# Nanobody substitutions against a VOC family protein from Sphingomonadales

Target, the VOC family protein: MTEADKPQFLAADHVSFTVEELEPAIAFYCDVMGASELFRMGPLDAAEMPKDDAGRDWTDTHIGVAGACITLVMLKLTDNLNLQLITYDKPHDKSTVRPRHCDAGGHHLGLKVDDVEKAARYLSAHGCEVQEIIAIDAGPLAGKKNLYIRDPFGNPIEIVD

Starting nanobody (numbered sequentially along the chain, as is the target): QVQLVESGGGLVQAGGSLRLSCAASGSIADAQFIGWYRQAPGKQRELVAAIIFGSKPMYADSVKGRFTLSRDNAKNTVYLQMNSLKPEDTAVYYCNVQGRGDYWGQGTQVTVSS

In silico complex, binder last:
Amino acid sequence: MTEADKPQFLAADHVSFTVEELEPAIAFYCDVMGASELFRMGPLDAAEMPKDDAGRDWTDTHIGVAGACITLVMLKLTDNLNLQLITYDKPHDKSTVRPRHCDAGGHHLGLKVDDVEKAARYLSAHGCEVQEIIAIDAGPLAGKKNLYIRDPFGNPIEIVD
Amino acid sequence: QVQLVESGGGLVQAGGSLRLSCAASGSIADAQFIGWYRQAPGKQRELVAAIIFGSKPMYADSVKGRFTLSRDNAKNTVYLQMNSLKPEDTAVYYCNVQGRGDYWGQGTQVTVSS
Repeated sequence: MTEADKPQFLAADHVSFTVEELEPAIAFYCDVMGASELFRMGPLDAAEMPKDDAGRDWTDTHIGVAGACITLVMLKLTDNLNLQLITYDKPHDKSTVRPRHCDAGGHHLGLKVDDVEKAARYLSAHGCEVQEIIAIDAGPLAGKKNLYIRDPFGNPIEIVD
Repeated sequence: QVQLVESGGGLVQAGGSLRLSCAASGSIADAQFIGWYRQAPGKQRELVAAIIFGSKPMYADSVKGRFTLSRDNAKNTVYLQMNSLKPEDTAVYYCNVQGRGDYWGQGTQVTVSS
């Protein structure tokens, strides 16, 4: 591989949360978190779409989940980051177990706020699970605070200042 | 707010052609989904042709090779060219555009006589 073969990765575009019910999640992120809706799409059912020459349906070829029925919305979450919310009516055999932070797939979204203490109270009052605030005493982040939460649907978010 | 108005339907003999148009009152350039559905009396609505995330058009097996989906972003118009029409193609055809909202046209009747 040469340097000419490497693409440029230009910016973060979005992150995606899978949710069981789309409208409550839209309401939370728009009304509580201040997001605004950019677009939506679906429901799109792979069973109603053409298959490729190898017999794979559209969602199998596109995202590796065969036989899916998806509905999604893209939200502008902050000036520099979009949040996609997506729900699957199919397949029916989905896991509902949220990974812990130490588990594979335990990714979280980091969001910068003006006031971590205020965010903790606000998010707790709006259905989020809120951990204890940690104040950082040393290193390049000394004087900063952070807070881990889960949104009402179990999606992990880290709040920093 | 985008309004969609279908036109170009009508009565045609089997083997004939029709071109359906779907005129949008606003821009469709950044639509995430552009599609044509059809519904025959007593049947469920079915997807006929679609562009998803700007991909190459996809077609139901029943119309592949006979129908062509296209768009003209400068005119904010979506087209369905229907060739080699069969009586089984008889239905109300609906244009759907999804993006900043989920927009549907009122439908246009296509009747293919044998």

Every complex described here is a computed model, and every binding outcome is a prediction rather than a measurement.

## G99->T

The first candidate, G99->T in the binder's CDR3, gives a predicted loss against the starting design. G99 forms a main-chain hydrogen bond with the backbone of target R40, in a strand, whereas the threonine version has no reliable docked position. Threonine branches close to the backbone and may hinder the approach or conformation that this bond needs. The starting design remains the running best.

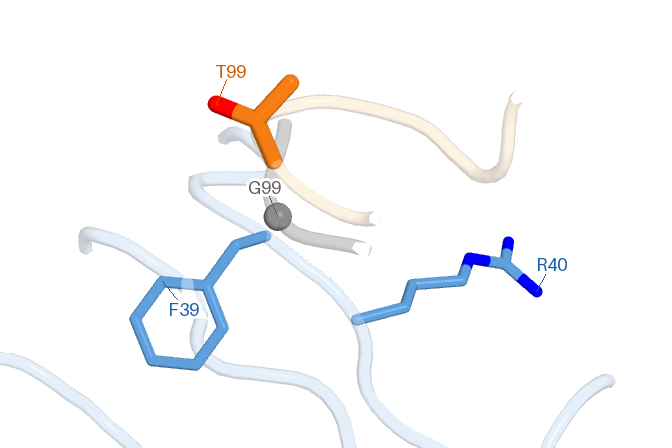
G99->T beside target F39 and R40, with the old residue in gray, the new side chain in orange and the target's residues in blue. Each close-up shows one of several predicted models, with close polar atoms joined by dashes; the description keeps to bonds found in a majority of the models.

## Q98->Y

With Q98->Y, also in CDR3, the nanobody is predicted to bind more weakly. The glutamine hydrogen-bonds to the backbone of G42 in a target loop, but the tyrosine candidate cannot be placed with confidence. A rigid ring probably cannot present a polar group where the flexible amide does, and Q98 stays.

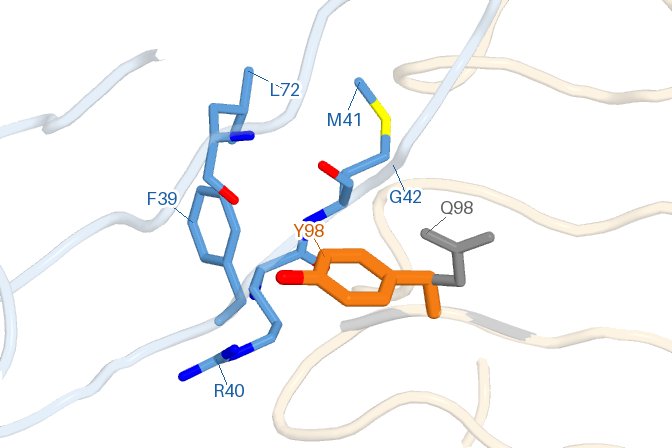
Q98->Y laid onto the earlier design's pose, with target F39, R40, M41, G42 and L72.

## Y59->W

Y59->W, in CDR2, is expected to make a stronger binder. Both rings only graze target P50, and the contacts that change lie elsewhere. In the framework, binder R45 gains a salt bridge with target E48, and binder L47 gains a main-chain hydrogen bond with the same residue. Binder F53 now rests against target F39, while binder I52 loses touch with target M49.

The larger ring may act indirectly, by adjusting how the nanobody sits on the target. This candidate becomes the running best.

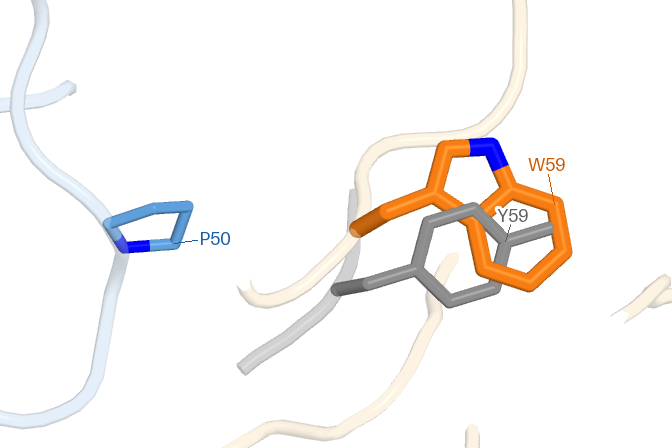
Y59->W next to target P50.

## Q98->E

Q98->E brings a large predicted loss against the running best. The bond to the backbone of target G42 gives way to a model with no dependable binding arrangement. Glutamate is nearly the same shape as glutamine, but it carries a negative charge and lacks the amide's hydrogen-bond donor. If Q98 donates to a backbone carbonyl, glutamate would leave that oxygen facing another acceptor. The substitution is dropped.

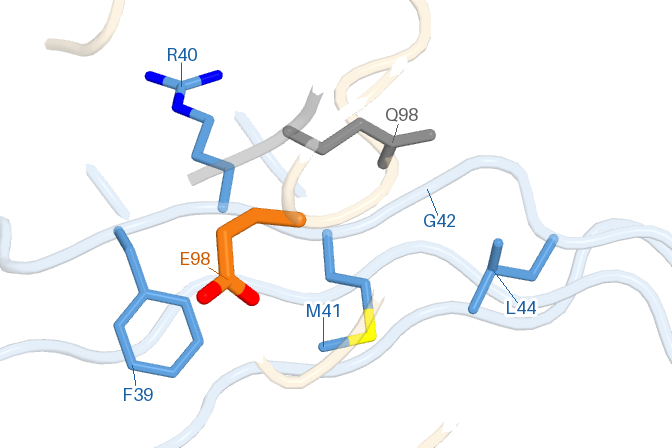
Q98->E with target F39, R40, M41, G42 and L44.

## G99->I

The G99->I candidate is expected to be a weaker binder. Where glycine pairs with the backbone of target R40, isoleucine leaves the docking uncertain. Polar threonine and nonpolar isoleucine fare alike, which suggests that their shared branched bulk matters more than their polarity. Glycine is retained.

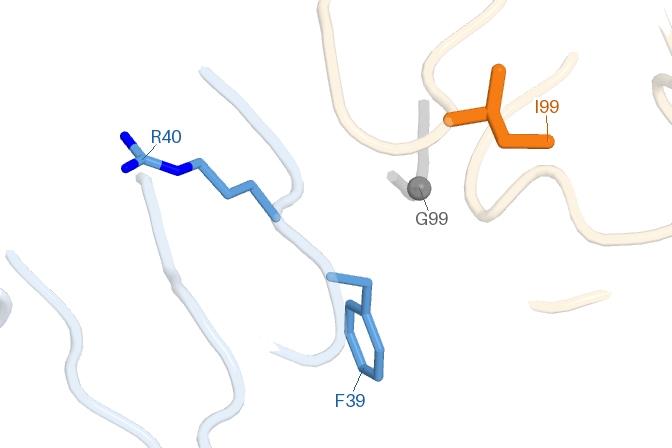
G99->I with target F39 and R40.

## I52->M

Substituting I52->M in CDR2 yields a predicted gain. Methionine lies against target M41 and W58, just as isoleucine does, and binder Q98 adds close contact with target G42. The partners at position 52 are unchanged, so any explanation is tentative: a longer, unbranched side chain may settle more easily between a sulfur-containing neighbor and an aromatic ring. M52 joins W59 in the running best.

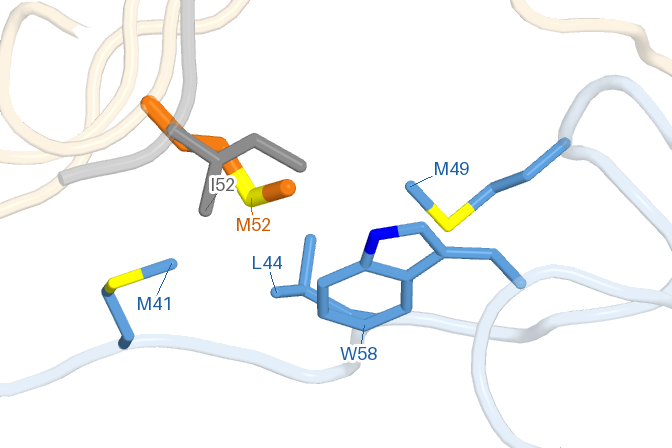
I52->M among target M41, L44, M49 and W58.

## Q98->G

After Q98->G, the nanobody is predicted to bind much more weakly. In the running best, Q98 both hydrogen-bonds to target G42 and fits against it. Glycine has no side chain for either role, and no convincing complex emerges. With a ring, an acid and now glycine all losing, the position seems to need glutamine's combination of reach and neutral hydrogen bonding. Q98 is kept.

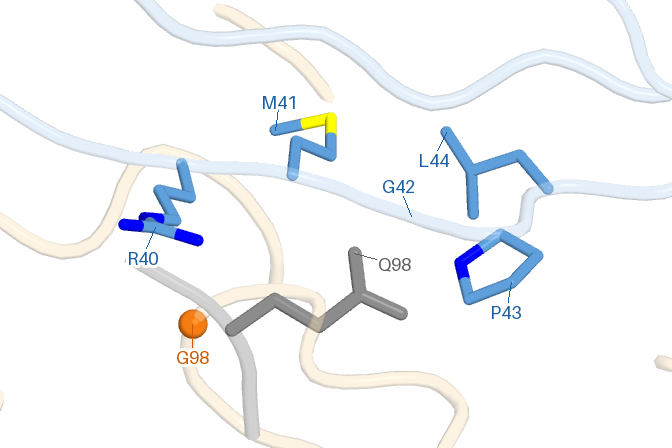
Q98->G with target R40, M41, G42, P43 and L44.

## F53->E

The CDR2 substitution F53->E is predicted to bind more tightly. Phenylalanine leans on target F39 and M41, whereas glutamate makes no persistent contact with the target. Binder F33 also loses its contact with target M41.

These lost contacts do not explain the gain. Glutamate may simply be comfortable facing solvent, and the result suggests that a hydrophobic contact seen in a model can be dispensable. The running best now carries M52, E53 and W59.

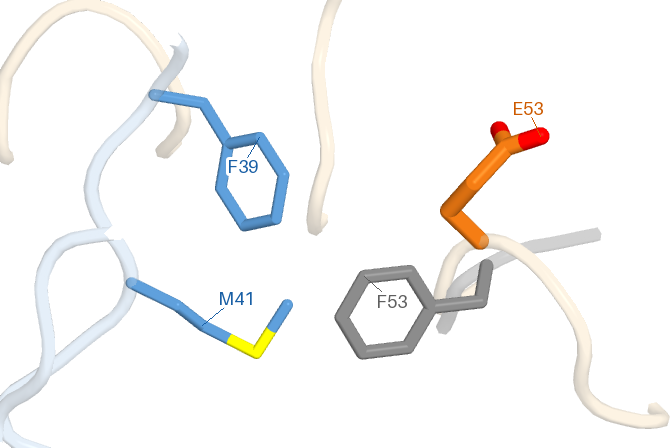
F53->E near target F39 and M41.

## M58->K

A large predicted loss follows M58->K in the binder's CDR2. The methionine nestles against target M49, P50 and W58, but lysine reaches only the tryptophan. Binder M52 also loses contact with target M41. Although lysine is long and flexible too, its charged tip prefers water and probably suits this nonpolar patch poorly. The running best keeps M58.

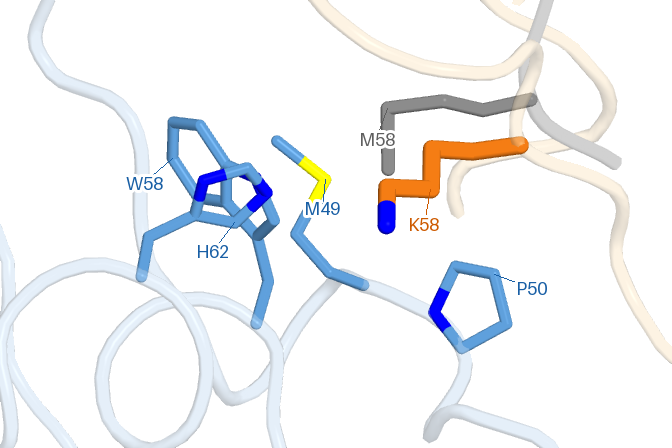
M58->K with target M49, P50, W58 and H62.

## Q32->F

Q32->F, in CDR1, is expected to make a much weaker binder. Glutamine sits against target F39, and the phenylalanine candidate finds no trustworthy placement. Two aromatic rings can pack well, but only with suitable room and orientation, which this site may not offer. The substitution is not carried forward.

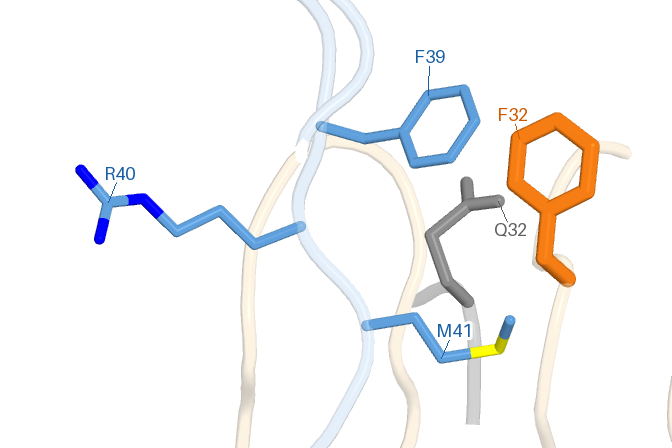
Q32->F with target F39, R40 and M41.

## W59->L

For W59->L, the outcome is a large predicted loss. Leucine brushes target P50 as lightly as tryptophan does, and no other contact is seen to change, so the contacts leave the result unexplained. Tryptophan outperforms both tyrosine and leucine, which may mean that a broad aromatic side chain supports the binder's own structure around CDR2. W59 stays.

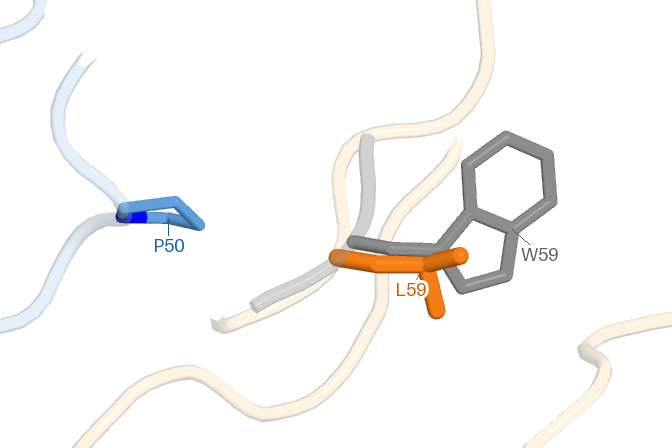
W59->L next to target P50.

## M58->Y

With M58->Y, predicted binding becomes much weaker. Methionine's fit against target M49, P50 and W58 is replaced by an unreliable model of the whole complex. Tyrosine is uncharged, but it is wide and rigid and ends in a hydroxyl. Taken with lysine, it suggests that the patch prefers a side chain that is both nonpolar and pliable. The running best is unchanged.

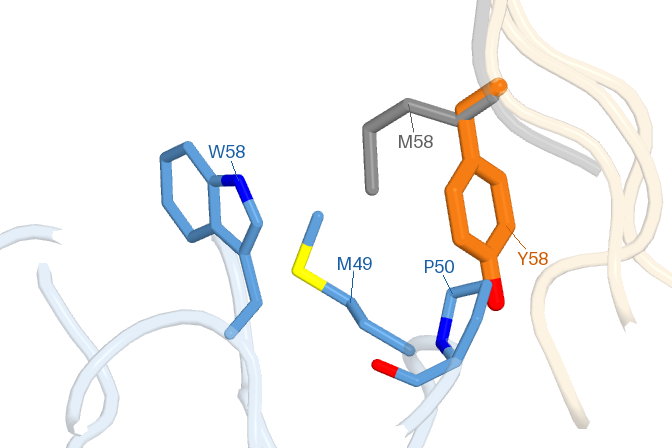
M58->Y laid onto the earlier design's pose, with target M49, P50 and W58.

## G99->P

G99->P produces a large predicted loss. Glycine's main-chain bond with target R40 gives way to a candidate with no well-defined position on the target. Proline restricts the backbone and has no amide hydrogen to donate. Like threonine and isoleucine, it plausibly obstructs a pairing that depends on glycine's small size and freedom, so G99 remains.

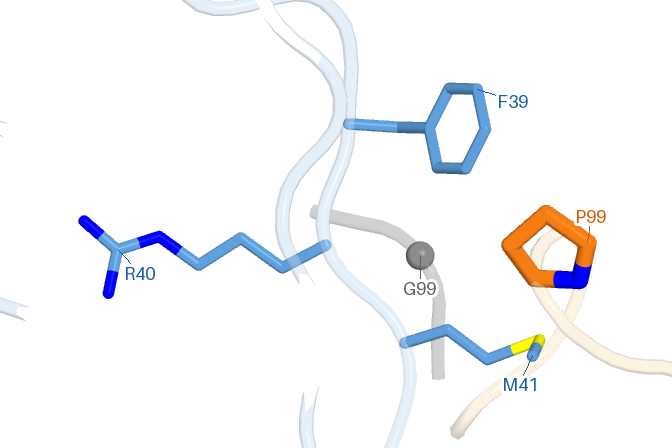
G99->P with target F39, R40 and M41.

## F33->H

The candidate with F33->H in CDR1 is expected to be a far weaker binder. F33 presses against L44 in a target loop, while the histidine version cannot be docked with confidence. Histidine preserves a ring, but a smaller and more polar one, which is likely a poorer partner for leucine. F33 is retained.

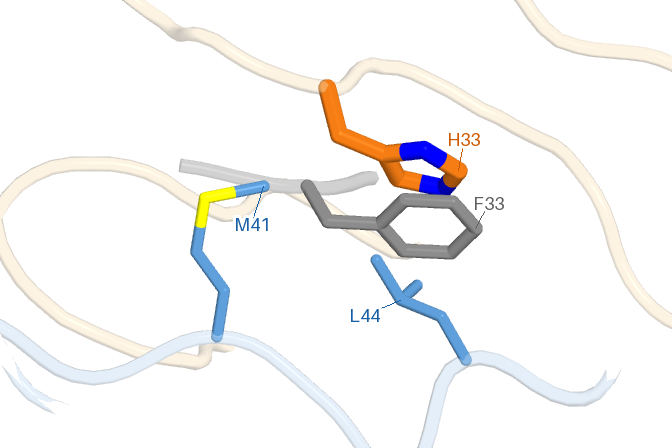
F33->H with target M41 and L44.

## Q32->D

Q32->D is predicted to bind much more weakly. Glutamine's contact with target F39 again gives way to an uncertain complex. Aspartate is shorter and charged, so it may fall short of the ring or sit unfavorably beside it. Since phenylalanine also loses, a neutral, flexible side chain of moderate size seems the best fit. Q32 stays.

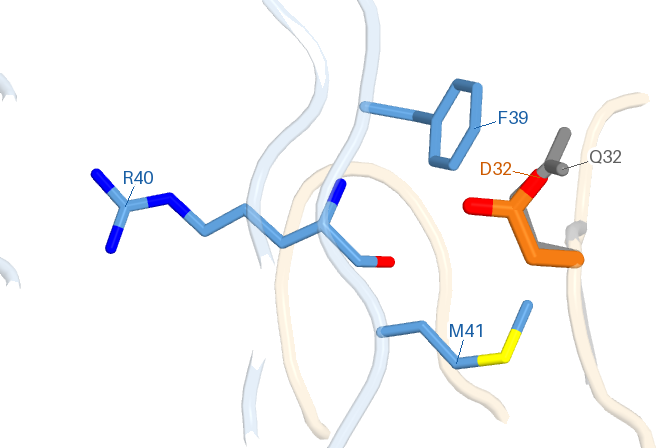
Q32->D laid onto the earlier design's pose, with target F39, R40 and M41.

## The resulting design

The best design overall combines I52->M, F53->E and Y59->W. It is predicted to bind much more tightly than the starting nanobody, and its modeled interface is moderately confident.

Final sequence: QVQLVESGGGLVQAGGSLRLSCAASGSIADAQFIGWYRQAPGKQRELVAAIMEGSKPMWADSVKGRFTLSRDNAKNTVYLQMNSLKPEDTAVYYCNVQGRGDYWGQGTQVTVSS

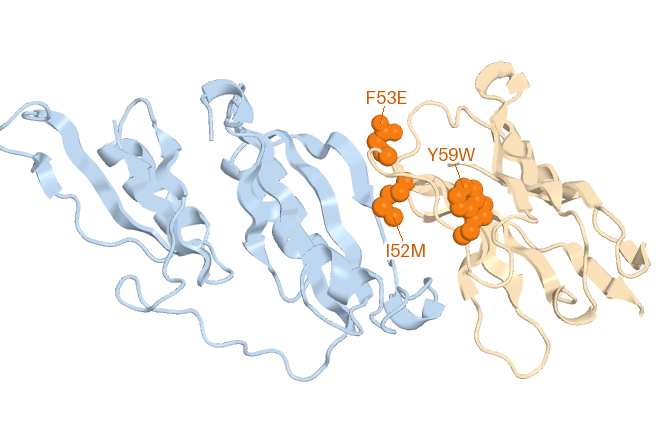
The whole final complex, with the target in pale blue, the binder in pale orange and the side chains that differ from the start as orange spheres.

## What this target wants from a binder

Along the target's strand and loop from F39 to P43, the predictions favor backbone recognition by CDR3. Binder G99 pairs with target R40, and binder Q98 hydrogen-bonds to the backbone of target G42 and P43. Branched residues and proline are disfavored at 99, as are tyrosine, glutamate and glycine at 98. Beside target F39, binder position 32 does better with glutamine than with phenylalanine or aspartate.

On the target's nonpolar surface, the predictions favor hydrophobic partners: binder F33 against target L44, binder M52 against target M41 and W58, and binder M58 against target M49, P50 and W58. Histidine at 33 and lysine or tyrosine at 58 are best avoided. The framework contributes too, with binder Y37, R45 and L47 meeting target E48 through packing, a salt bridge and a main-chain bond respectively, although these positions are not tested by substitution.

At the margins, the predictions favor glutamate over phenylalanine at binder position 53 and tryptophan over tyrosine or leucine at 59, even though neither preferred residue makes much direct contact with the target.